Reading a nanobody interface, mutant by mutant

The target is an archaeal nucleotidyltransferase domain protein: MILMLPKIKNSLKTEKNVLFAYVYGSFARGEADYSDIDIAVFLSKVPKNSADYEARLKQKLERQTGKPVEVRIMNSMPLLLKSRVLKEGKTIFSRNKRARIGFETALIGQYLDFSHLMQEFDQRRLERYGIR

The starting binder is a nanobody: QVQLQESGGGSVQAGGSLKLSCAASGRTFSIAAMGWFRQAPGQDREFVATIAGESFTVYADSVKGRFTISRDNAKNTGYLQMNSLKPEDTAVYYCAASSAPVFRDVDEVDYWGQGTQVTVSS

Predicted structure:
Amino acid sequence: MILMLPKIKNSLKTEKNVLFAYVYGSFARGEADYSDIDIAVFLSKVPKNSADYEARLKQKLERQTGKPVEVRIMNSMPLLLKSRVLKEGKTIFSRNKRARIGFETALIGQYLDFSHLMQEFDQRRLERYGIR
Amino acid sequence: QVQLQESGGGSVQAGGSLKLSCAASGRTFSIAAMGWFRQAPGQDREFVATIAGESFTVYADSVKGRFTISRDNAKNTGYLQMNSLKPEDTAVYYCAASSAPVFRDVDEVDYWGQGTQVTVSS
Repeated sequence: MILMLPKIKNSLKTEKNVLFAYVYGSFARGEADYSDIDIAVFLSKVPKNSADYEARLKQKLERQTGKPVEVRIMNSMPLLLKSRVLKEGKTIFSRNKRARIGFETALIGQYLDFSHLMQEFDQRRLERYGIR
Repeated sequence: QVQLQESGGGSVQAGGSLKLSCAASGRTFSIAAMGWFRQAPGQDREFVATIAGESFTVYADSVKGRFTISRDNAKNTGYLQMNSLKPEDTAVYYCAASSAPVFRDVDEVDYWGQGTQVTVSS
């Protein structure tokens, strides 16, 4: 872990499109039996072929670390996955702190609004059908 | 700026409970999150918990299930309910605040309180 994170950070520094990135999943939680390193990247401009971008960055990071790496573009992740990355993950690179703080602030607001709506929706459904 | 004042520290027996409070004053609109760190003698400050908004919470693994972070935004006050306390929880507890809505490292803390001692006897 100690040697891999600096290598990942240095590789991401050369990717000018990456504004910030997180490590998440079992590796970020320190689990000994992780299968790969999960990386989420937030881009300044999402490329037209996101899969090719993810694959190229995956290969670059695997060469640098010698470990299996999975790369996902965070800009288009579903809300709940973004929230899990934020709750469970760690920031490993941030080129633009203001952009990262703005993103995180908006994400948490969306998550809390969604959570309140789902609680109200579930409560009304239970009350209508008499289920508690 | 922002001033943070902790209270509620003290001594308890192992298995006991304490509730820490942290009152924020000043330019509190610049704070996205409040949190707690702790420092045992001869060790670095370590992350304990953060909260953003009313309920977006993150905990250190060592305190999950025993500690609960909360805040009262109307009072600009954060709280840390500490249950099932162990001797290894003995430390100075620092209130922390940041414009970053999730922080786990001291590098991301913008404001610190002065600390409150928590001592857990076996």

The site is mostly helical. The target offers hydrophobic side chains at Leu86, Ile101, Ile108, Tyr111 and Leu112, positive charges at Lys87, Lys97 and Arg100, a negative charge at Glu104, and a loop at Gly89. The nanobody meets it with CDR2, including positions 52 to 58, and CDR3, including positions 99 to 110. Numbering runs sequentially along each chain and follows no antibody scheme.

Every structure here is computed, and every verdict on binding is a prediction from a modelled interface, not a measurement. Each mutant is built from the best design so far and compared with it. Mutations are always in the binder.

What is the predicted binding outcome of Ser55 to His together with Phe56 to Ser?

Result: a large reduction, and the starting design stays. Ser55 only grazes the target's Leu112, but Phe56 lies against its Leu86, Lys87, Ile108 and Tyr111. The mutant cannot be placed reliably on the target. Trading a broad ring for a small polar group is a plausible cause, though His55 may contribute.

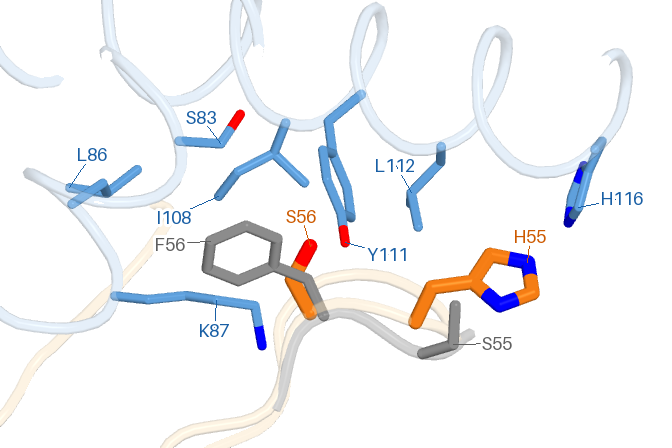
Phe56 to Ser and Ser55 to His, laid onto the earlier pose near the target's Leu86, Lys87, Ile108 and Tyr111, with old side chains gray, new ones orange and target residues blue. Only one of the repeated predictions is pictured each time, with dashes for its possible hydrogen bonds; the text goes by what most predictions agree on, which may be fewer bonds.

How does a mutant with Gly53 to Asn and Arg104 to Glu fare against the target?

Result: it is predicted to fare far worse and is dropped. Gly53 only brushes the target's Leu112, while Arg104 hydrogen-bonds to the target backbone at Lys87 and Gly89. No dependable pose emerges. Glutamate cannot donate hydrogen bonds to backbone carbonyls as arginine can, which may explain the loss, but Asn53 is not tested separately.

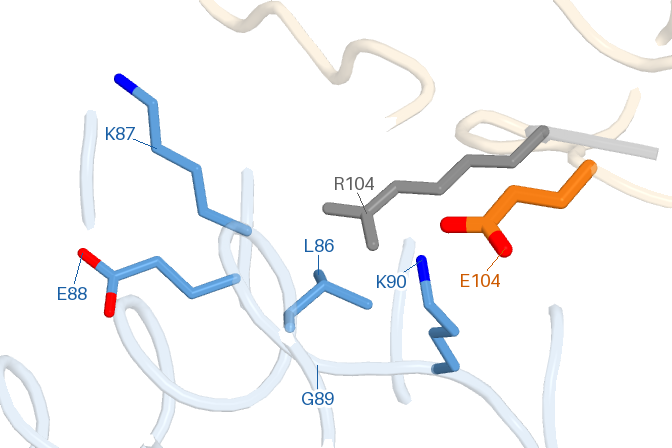
Arg104 to Glu beside the target's Lys87, Glu88 and Gly89.

Do Ala52 to Tyr and Val102 to Ile compromise binding?

Result: no, they are a predicted improvement, and both carry forward. Position 52 still touches the target's Ile108 and position 102 its Leu86, while the binder's Phe56 loses contact with Leu86. The larger side chains may cover the same hydrophobic partners more fully, but neither can be credited alone.

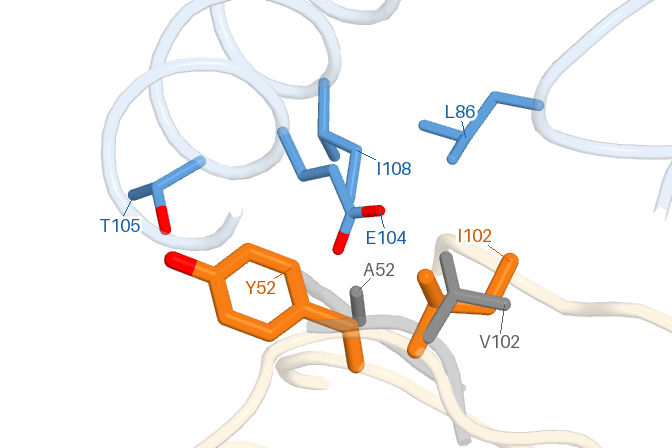
Val102 to Ile and Ala52 to Tyr, with the target's Leu86 and Ile108.

Would Val58 to Ile with Glu108 to Tyr give the target a stronger partner?

Result: no, a much weaker one by prediction, so neither is kept. Val58 rests against the target's Lys87, and Glu108 forms a salt bridge with its Arg100. The model finds no convincing arrangement for the mutant. Neutral tyrosine cannot preserve that charge pair, a likely cost, although the extra bulk at 58 could also matter.

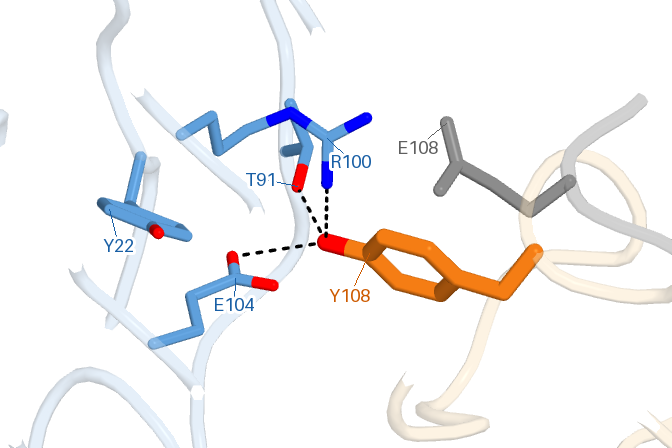
Glu108 to Tyr near the target's Thr91, Arg100 and Glu104.

Suppose Arg104 to Lys is introduced. What happens to binding?

Result: it is predicted to improve, and Lys104 joins the best design so far. In this background arginine hydrogen-bonds to the target backbone at Leu86, Lys87 and Gly89 and leans on Gly89. Lysine keeps the bonds without that packing. Its compact charged tip may suit the backbone better, but the contacts alone do not explain the gain.

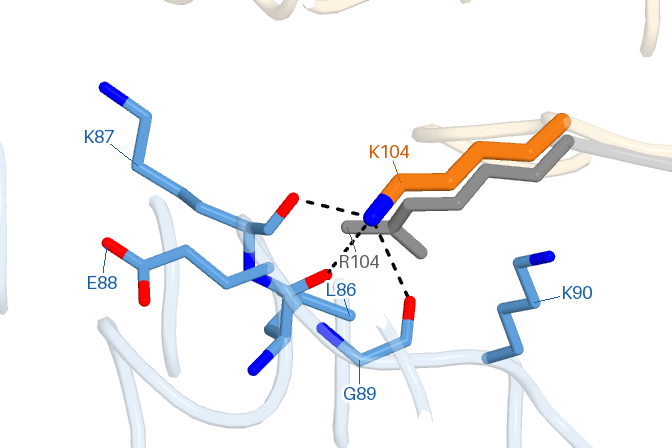
Arg104 to Lys beside the target's Leu86, Lys87 and Gly89.

Does Phe56 to Leu weaken or strengthen the binder's grip?

Result: it weakens the predicted grip, so Phe56 stays. The ring reaches the target's Lys87, Ile108, Tyr111 and Leu112, whereas leucine reaches only Ile108. The binder also loses hydrogen bonds from Thr57 to the target's Lys87 and from Lys104 to its Leu86. New contacts, binder Ile102 with Lys87 and binder Asp110 with Lys97, do not compensate. This patch seems to need breadth as well as hydrophobicity.

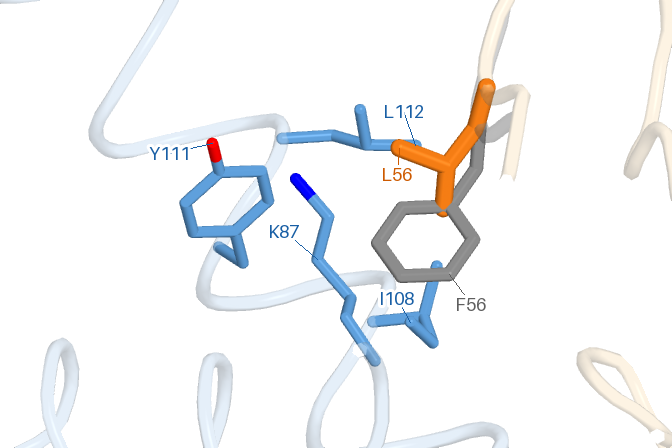
Phe56 to Leu among the target's Lys87, Ile108, Tyr111 and Leu112.

What is the predicted outcome of Pro101 to Phe?

Result: a large reduction, and proline stays. Pro101 sits against the target's Glu104, Thr105 and Ile108, while phenylalanine touches Ile101 instead. Nearby, the binder's Ile102 shifts from the target's Leu86 to Ile108, and Lys104 loses its bond to the Lys87 backbone. Proline's compact, rigid ring probably helps hold CDR3 in a shape that fits.

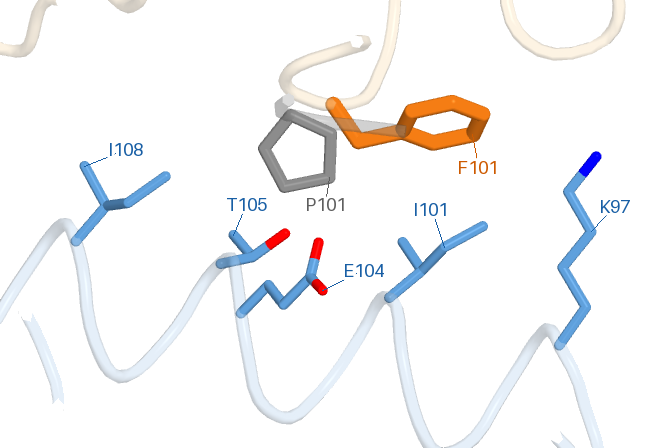
Pro101 to Phe near the target's Ile101, Glu104, Thr105 and Ile108.

How does the binder fare with Pro101 to Trp and Lys104 to Glu?

Result: far worse in the prediction, and both are discarded. With no trustworthy pose, there are no new contacts to read. Tryptophan puts still more bulk where proline meets the target helix, and glutamate removes the donor to the target backbone at Leu86, Lys87 and Gly89. Either could be enough.

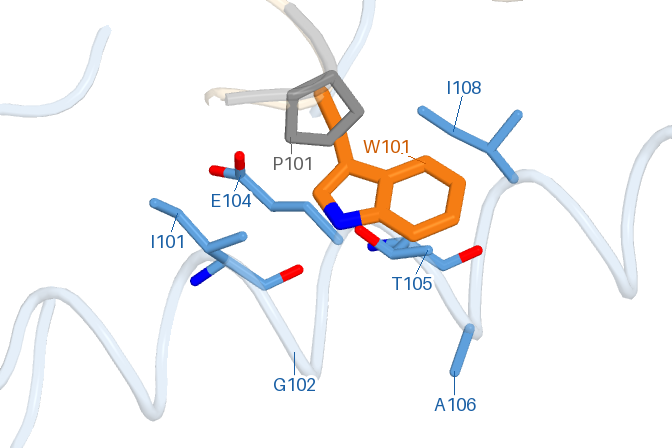
Pro101 to Trp, laid onto the earlier pose beside the target's Glu104, Thr105 and Ile108.

Do Tyr52 to Lys and Ile102 to Leu compromise binding?

Result: yes, severely in the model, so Tyr52 and Ile102 remain. The new residues still touch the target's Ile108 and Leu86 respectively, and the binder's Pro101 even gains its Ile101. The contacts therefore do not explain the drop. A charge beside a hydrophobic residue, or leucine's different branching, might be responsible.

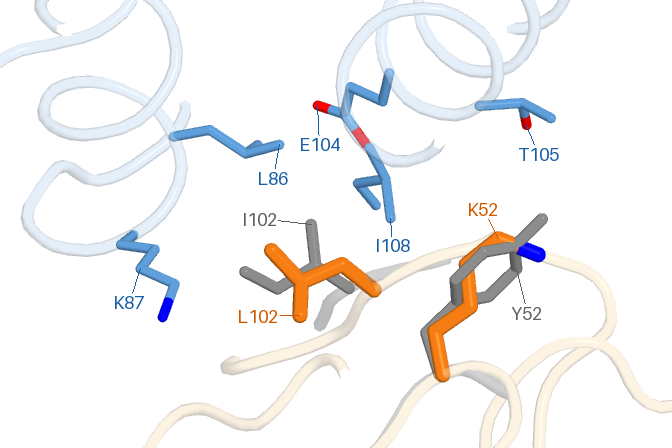
Ile102 to Leu and Tyr52 to Lys, with the target's Leu86 and Ile108.

Would Thr57 to Lys give the target a stronger partner?

Result: no, a roughly equivalent one by prediction, and Thr57 is retained. Threonine makes a backbone hydrogen bond with the target's Lys87, whereas lysine only skims that residue. The small effect suggests that neither this bond nor the threonine side chain is decisive.

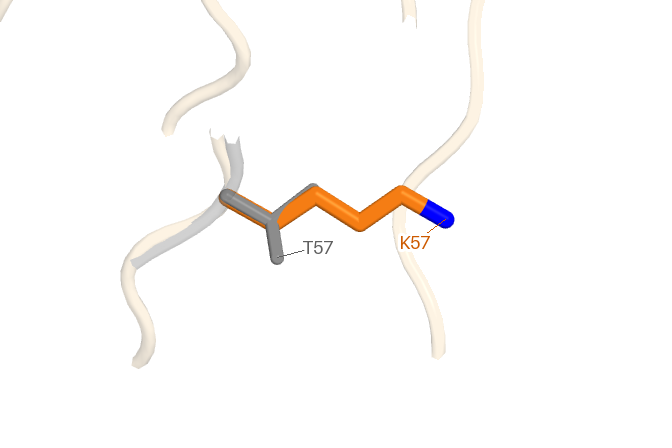
Thr57 to Lys, with no target residue close enough to be drawn.

Suppose Phe56 to Tyr and Ala100 to Tyr are introduced together. What happens to binding?

Result: it is predicted to improve, and both enter the best design so far. Tyr56 keeps the target's Ile108, Tyr111 and Leu112 but lets go of Lys87. Where Ala100 touches only the target's Ile101, Tyr100 also lies along its Lys97 and Arg100. The binder's Ser99 gains a hydrogen bond and Asp110 a salt bridge to Lys97, and Ile102 gains Ile108, though Lys104 loses its bond to Leu86. A ring can rest against the long stems of basic side chains, which may help here, but the gain belongs to the pair.

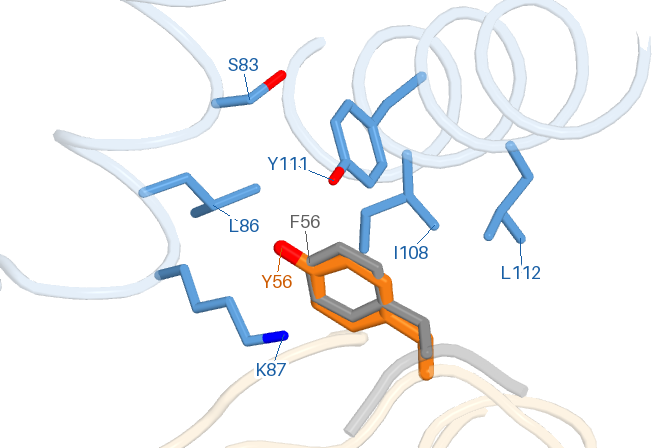
Phe56 to Tyr near the target's Lys87, Ile108, Tyr111 and Leu112.

Does Tyr100 to Glu weaken or strengthen the grip?

Result: it greatly weakens the predicted grip, and tyrosine stays. Glutamate forms salt bridges with the target's Lys97 and Arg100, but lies close to its like-charged Glu104. Meanwhile the binder's Glu108 and Asp110 lose their salt bridges and Ser99 its hydrogen bond, although Asp105 gains the target's Lys90. The new acid appears to compete for partners that are already engaged.

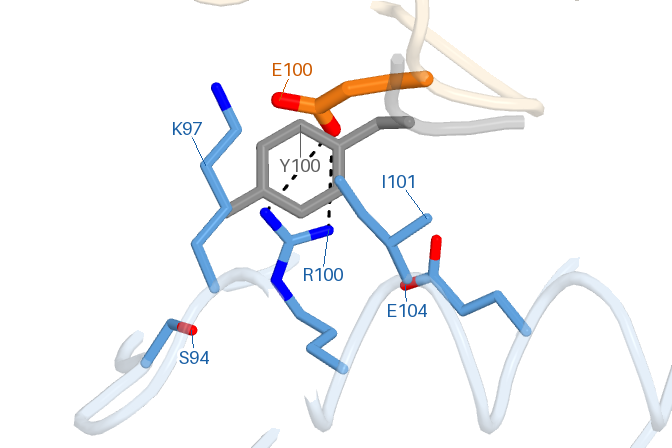
Tyr100 to Glu among the target's Lys97, Arg100, Ile101 and Glu104.

What is the predicted outcome of Tyr100 to Asp with Lys104 to Arg?

Result: a large reduction, so neither is adopted. Aspartate pairs with the target's Lys97 and Arg100 but gives up tyrosine's packing, and again the binder's Glu108 and Asp110 lose their bridges. Arg104 adds a bond to the target's Leu86 backbone and contact with Lys87, yet arginine has already compared unfavorably with lysine here. Both mutations may contribute.

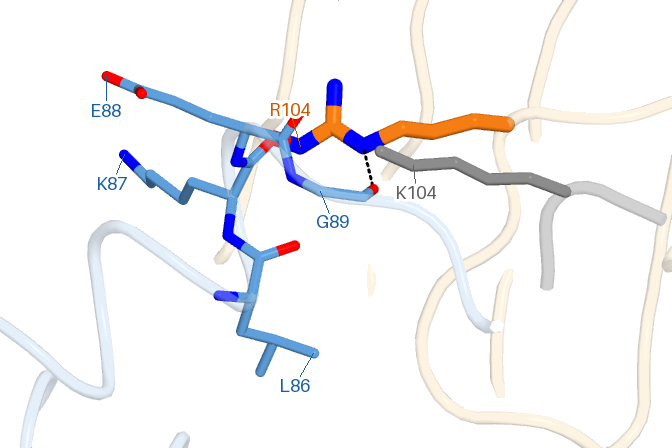
Lys104 to Arg beside the target's Leu86, Lys87 and Gly89.

How does the Glu108 to Ser mutant fare?

Result: it is predicted to fare far worse, and Glu108 stays. The salt bridge to the target's Arg100 disappears, and serine finds no lasting partner. The binder's Ser99, Tyr100 and Pro101 each lose contact as well, while Phe103 moves against the target's Leu86, Glu104 and Ile108. This single mutation suggests that the bridge holds much of CDR3 in position.

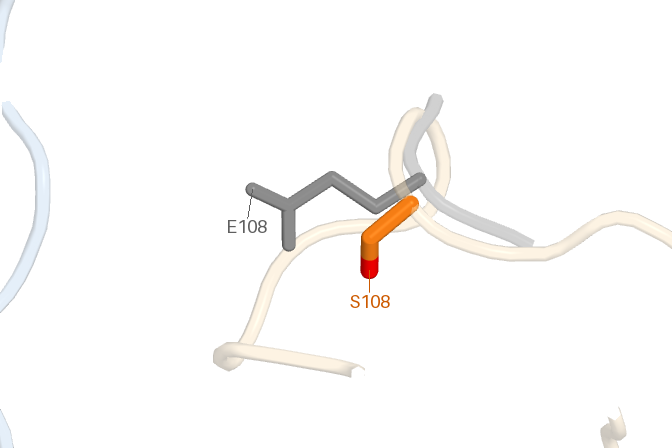
Glu108 to Ser, with the old binder laid onto the new pose and no target residue close enough to be drawn.

Does Tyr100 to Arg compromise binding?

Result: yes, heavily by prediction, and it is set aside. The new arginine bonds to the target's Thr91 and pairs with its Glu104, but leaves Lys97 and Ile101 and presses against the target's own Arg100. The binder's Glu108 bridge and Ser99 hydrogen bond are lost. Among these mixed charges, either sign seems to upset the existing pairs.

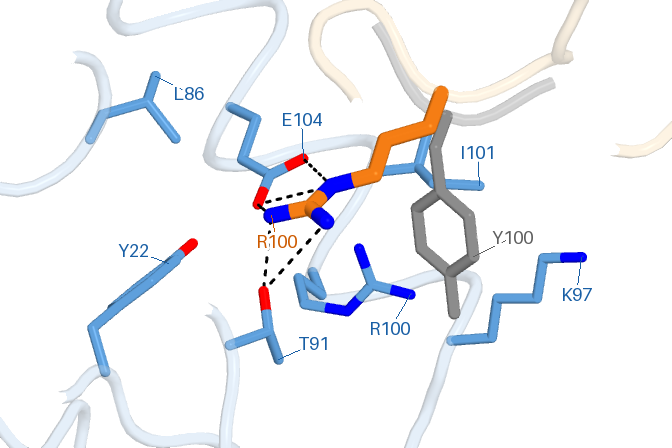
Tyr100 to Arg near the target's Thr91, Arg100 and Glu104.

Would Ser99 to Glu with Tyr100 to Phe give the target a stronger partner?

Result: no, about an equivalent one in the model, so the best design so far stands. Glu99 replaces serine's hydrogen bond to the target's Lys97 with a salt bridge. Phe100 keeps tyrosine's contacts with the target's Lys97, Arg100 and Ile101, while the binder's Ile102 loses Ile108. The ring probably matters more than its hydroxyl, unless the mutations offset each other.

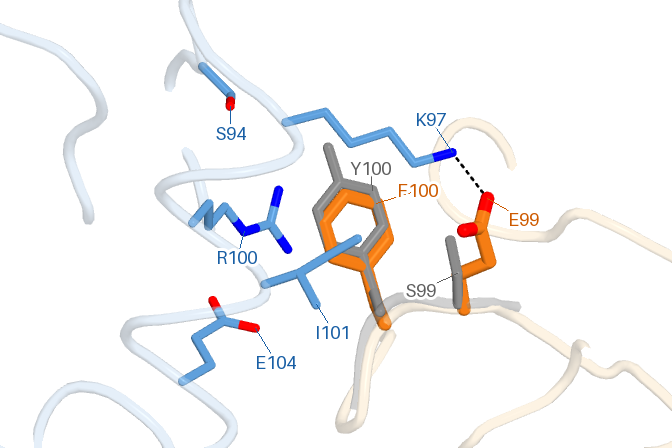
Tyr100 to Phe and Ser99 to Glu near the target's Lys97, Arg100 and Ile101.

The best design overall carries Ala52 to Tyr, Phe56 to Tyr, Ala100 to Tyr, Val102 to Ile and Arg104 to Lys. It is predicted to bind far better than the start, with a confidently modelled interface.

Its sequence is: QVQLQESGGGSVQAGGSLKLSCAASGRTFSIAAMGWFRQAPGQDREFVATIYGESYTVYADSVKGRFTISRDNAKNTGYLQMNSLKPEDTAVYYCAASSYPIFKDVDEVDYWGQGTQVTVSS

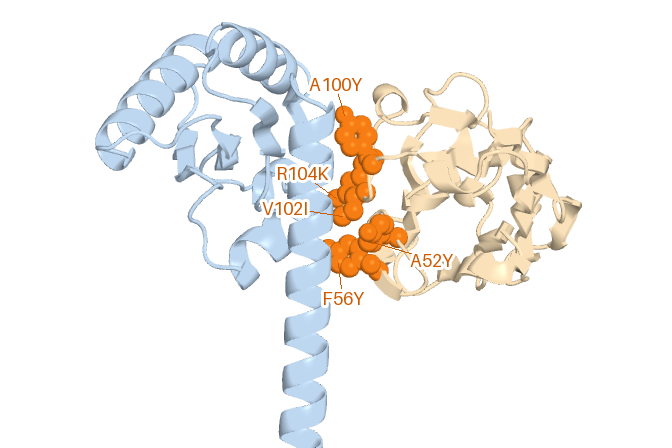
The whole final complex, with the target pale blue, the binder pale orange and side chains that differ from the start as orange spheres.

For this target, the predictions favor an aromatic ring at binder position 56 to span the target's Ile108, Tyr111 and Leu112, and a neutral ring at 100 along its Lys97, Arg100 and Ile101. They favor Tyr52 and Ile102, tested only together, against the target's Ile108 and Leu86, with compact Pro101 against the helix. The polar anchors are the binder's Lys104, bonded to the target backbone at Lys87 and Gly89, and its Glu108, paired with the target's Arg100. The binder's Ser99 and Asp110 engage Lys97, and positions 57 and 99 appear to allow some variation.

The predictions argue against shrinking binder position 56, putting bulky rings at 101, charging 100 or removing the acid at 108, and both mutants with an acid at 104 do poorly. A new salt bridge seems to offer little here when it displaces those already in place.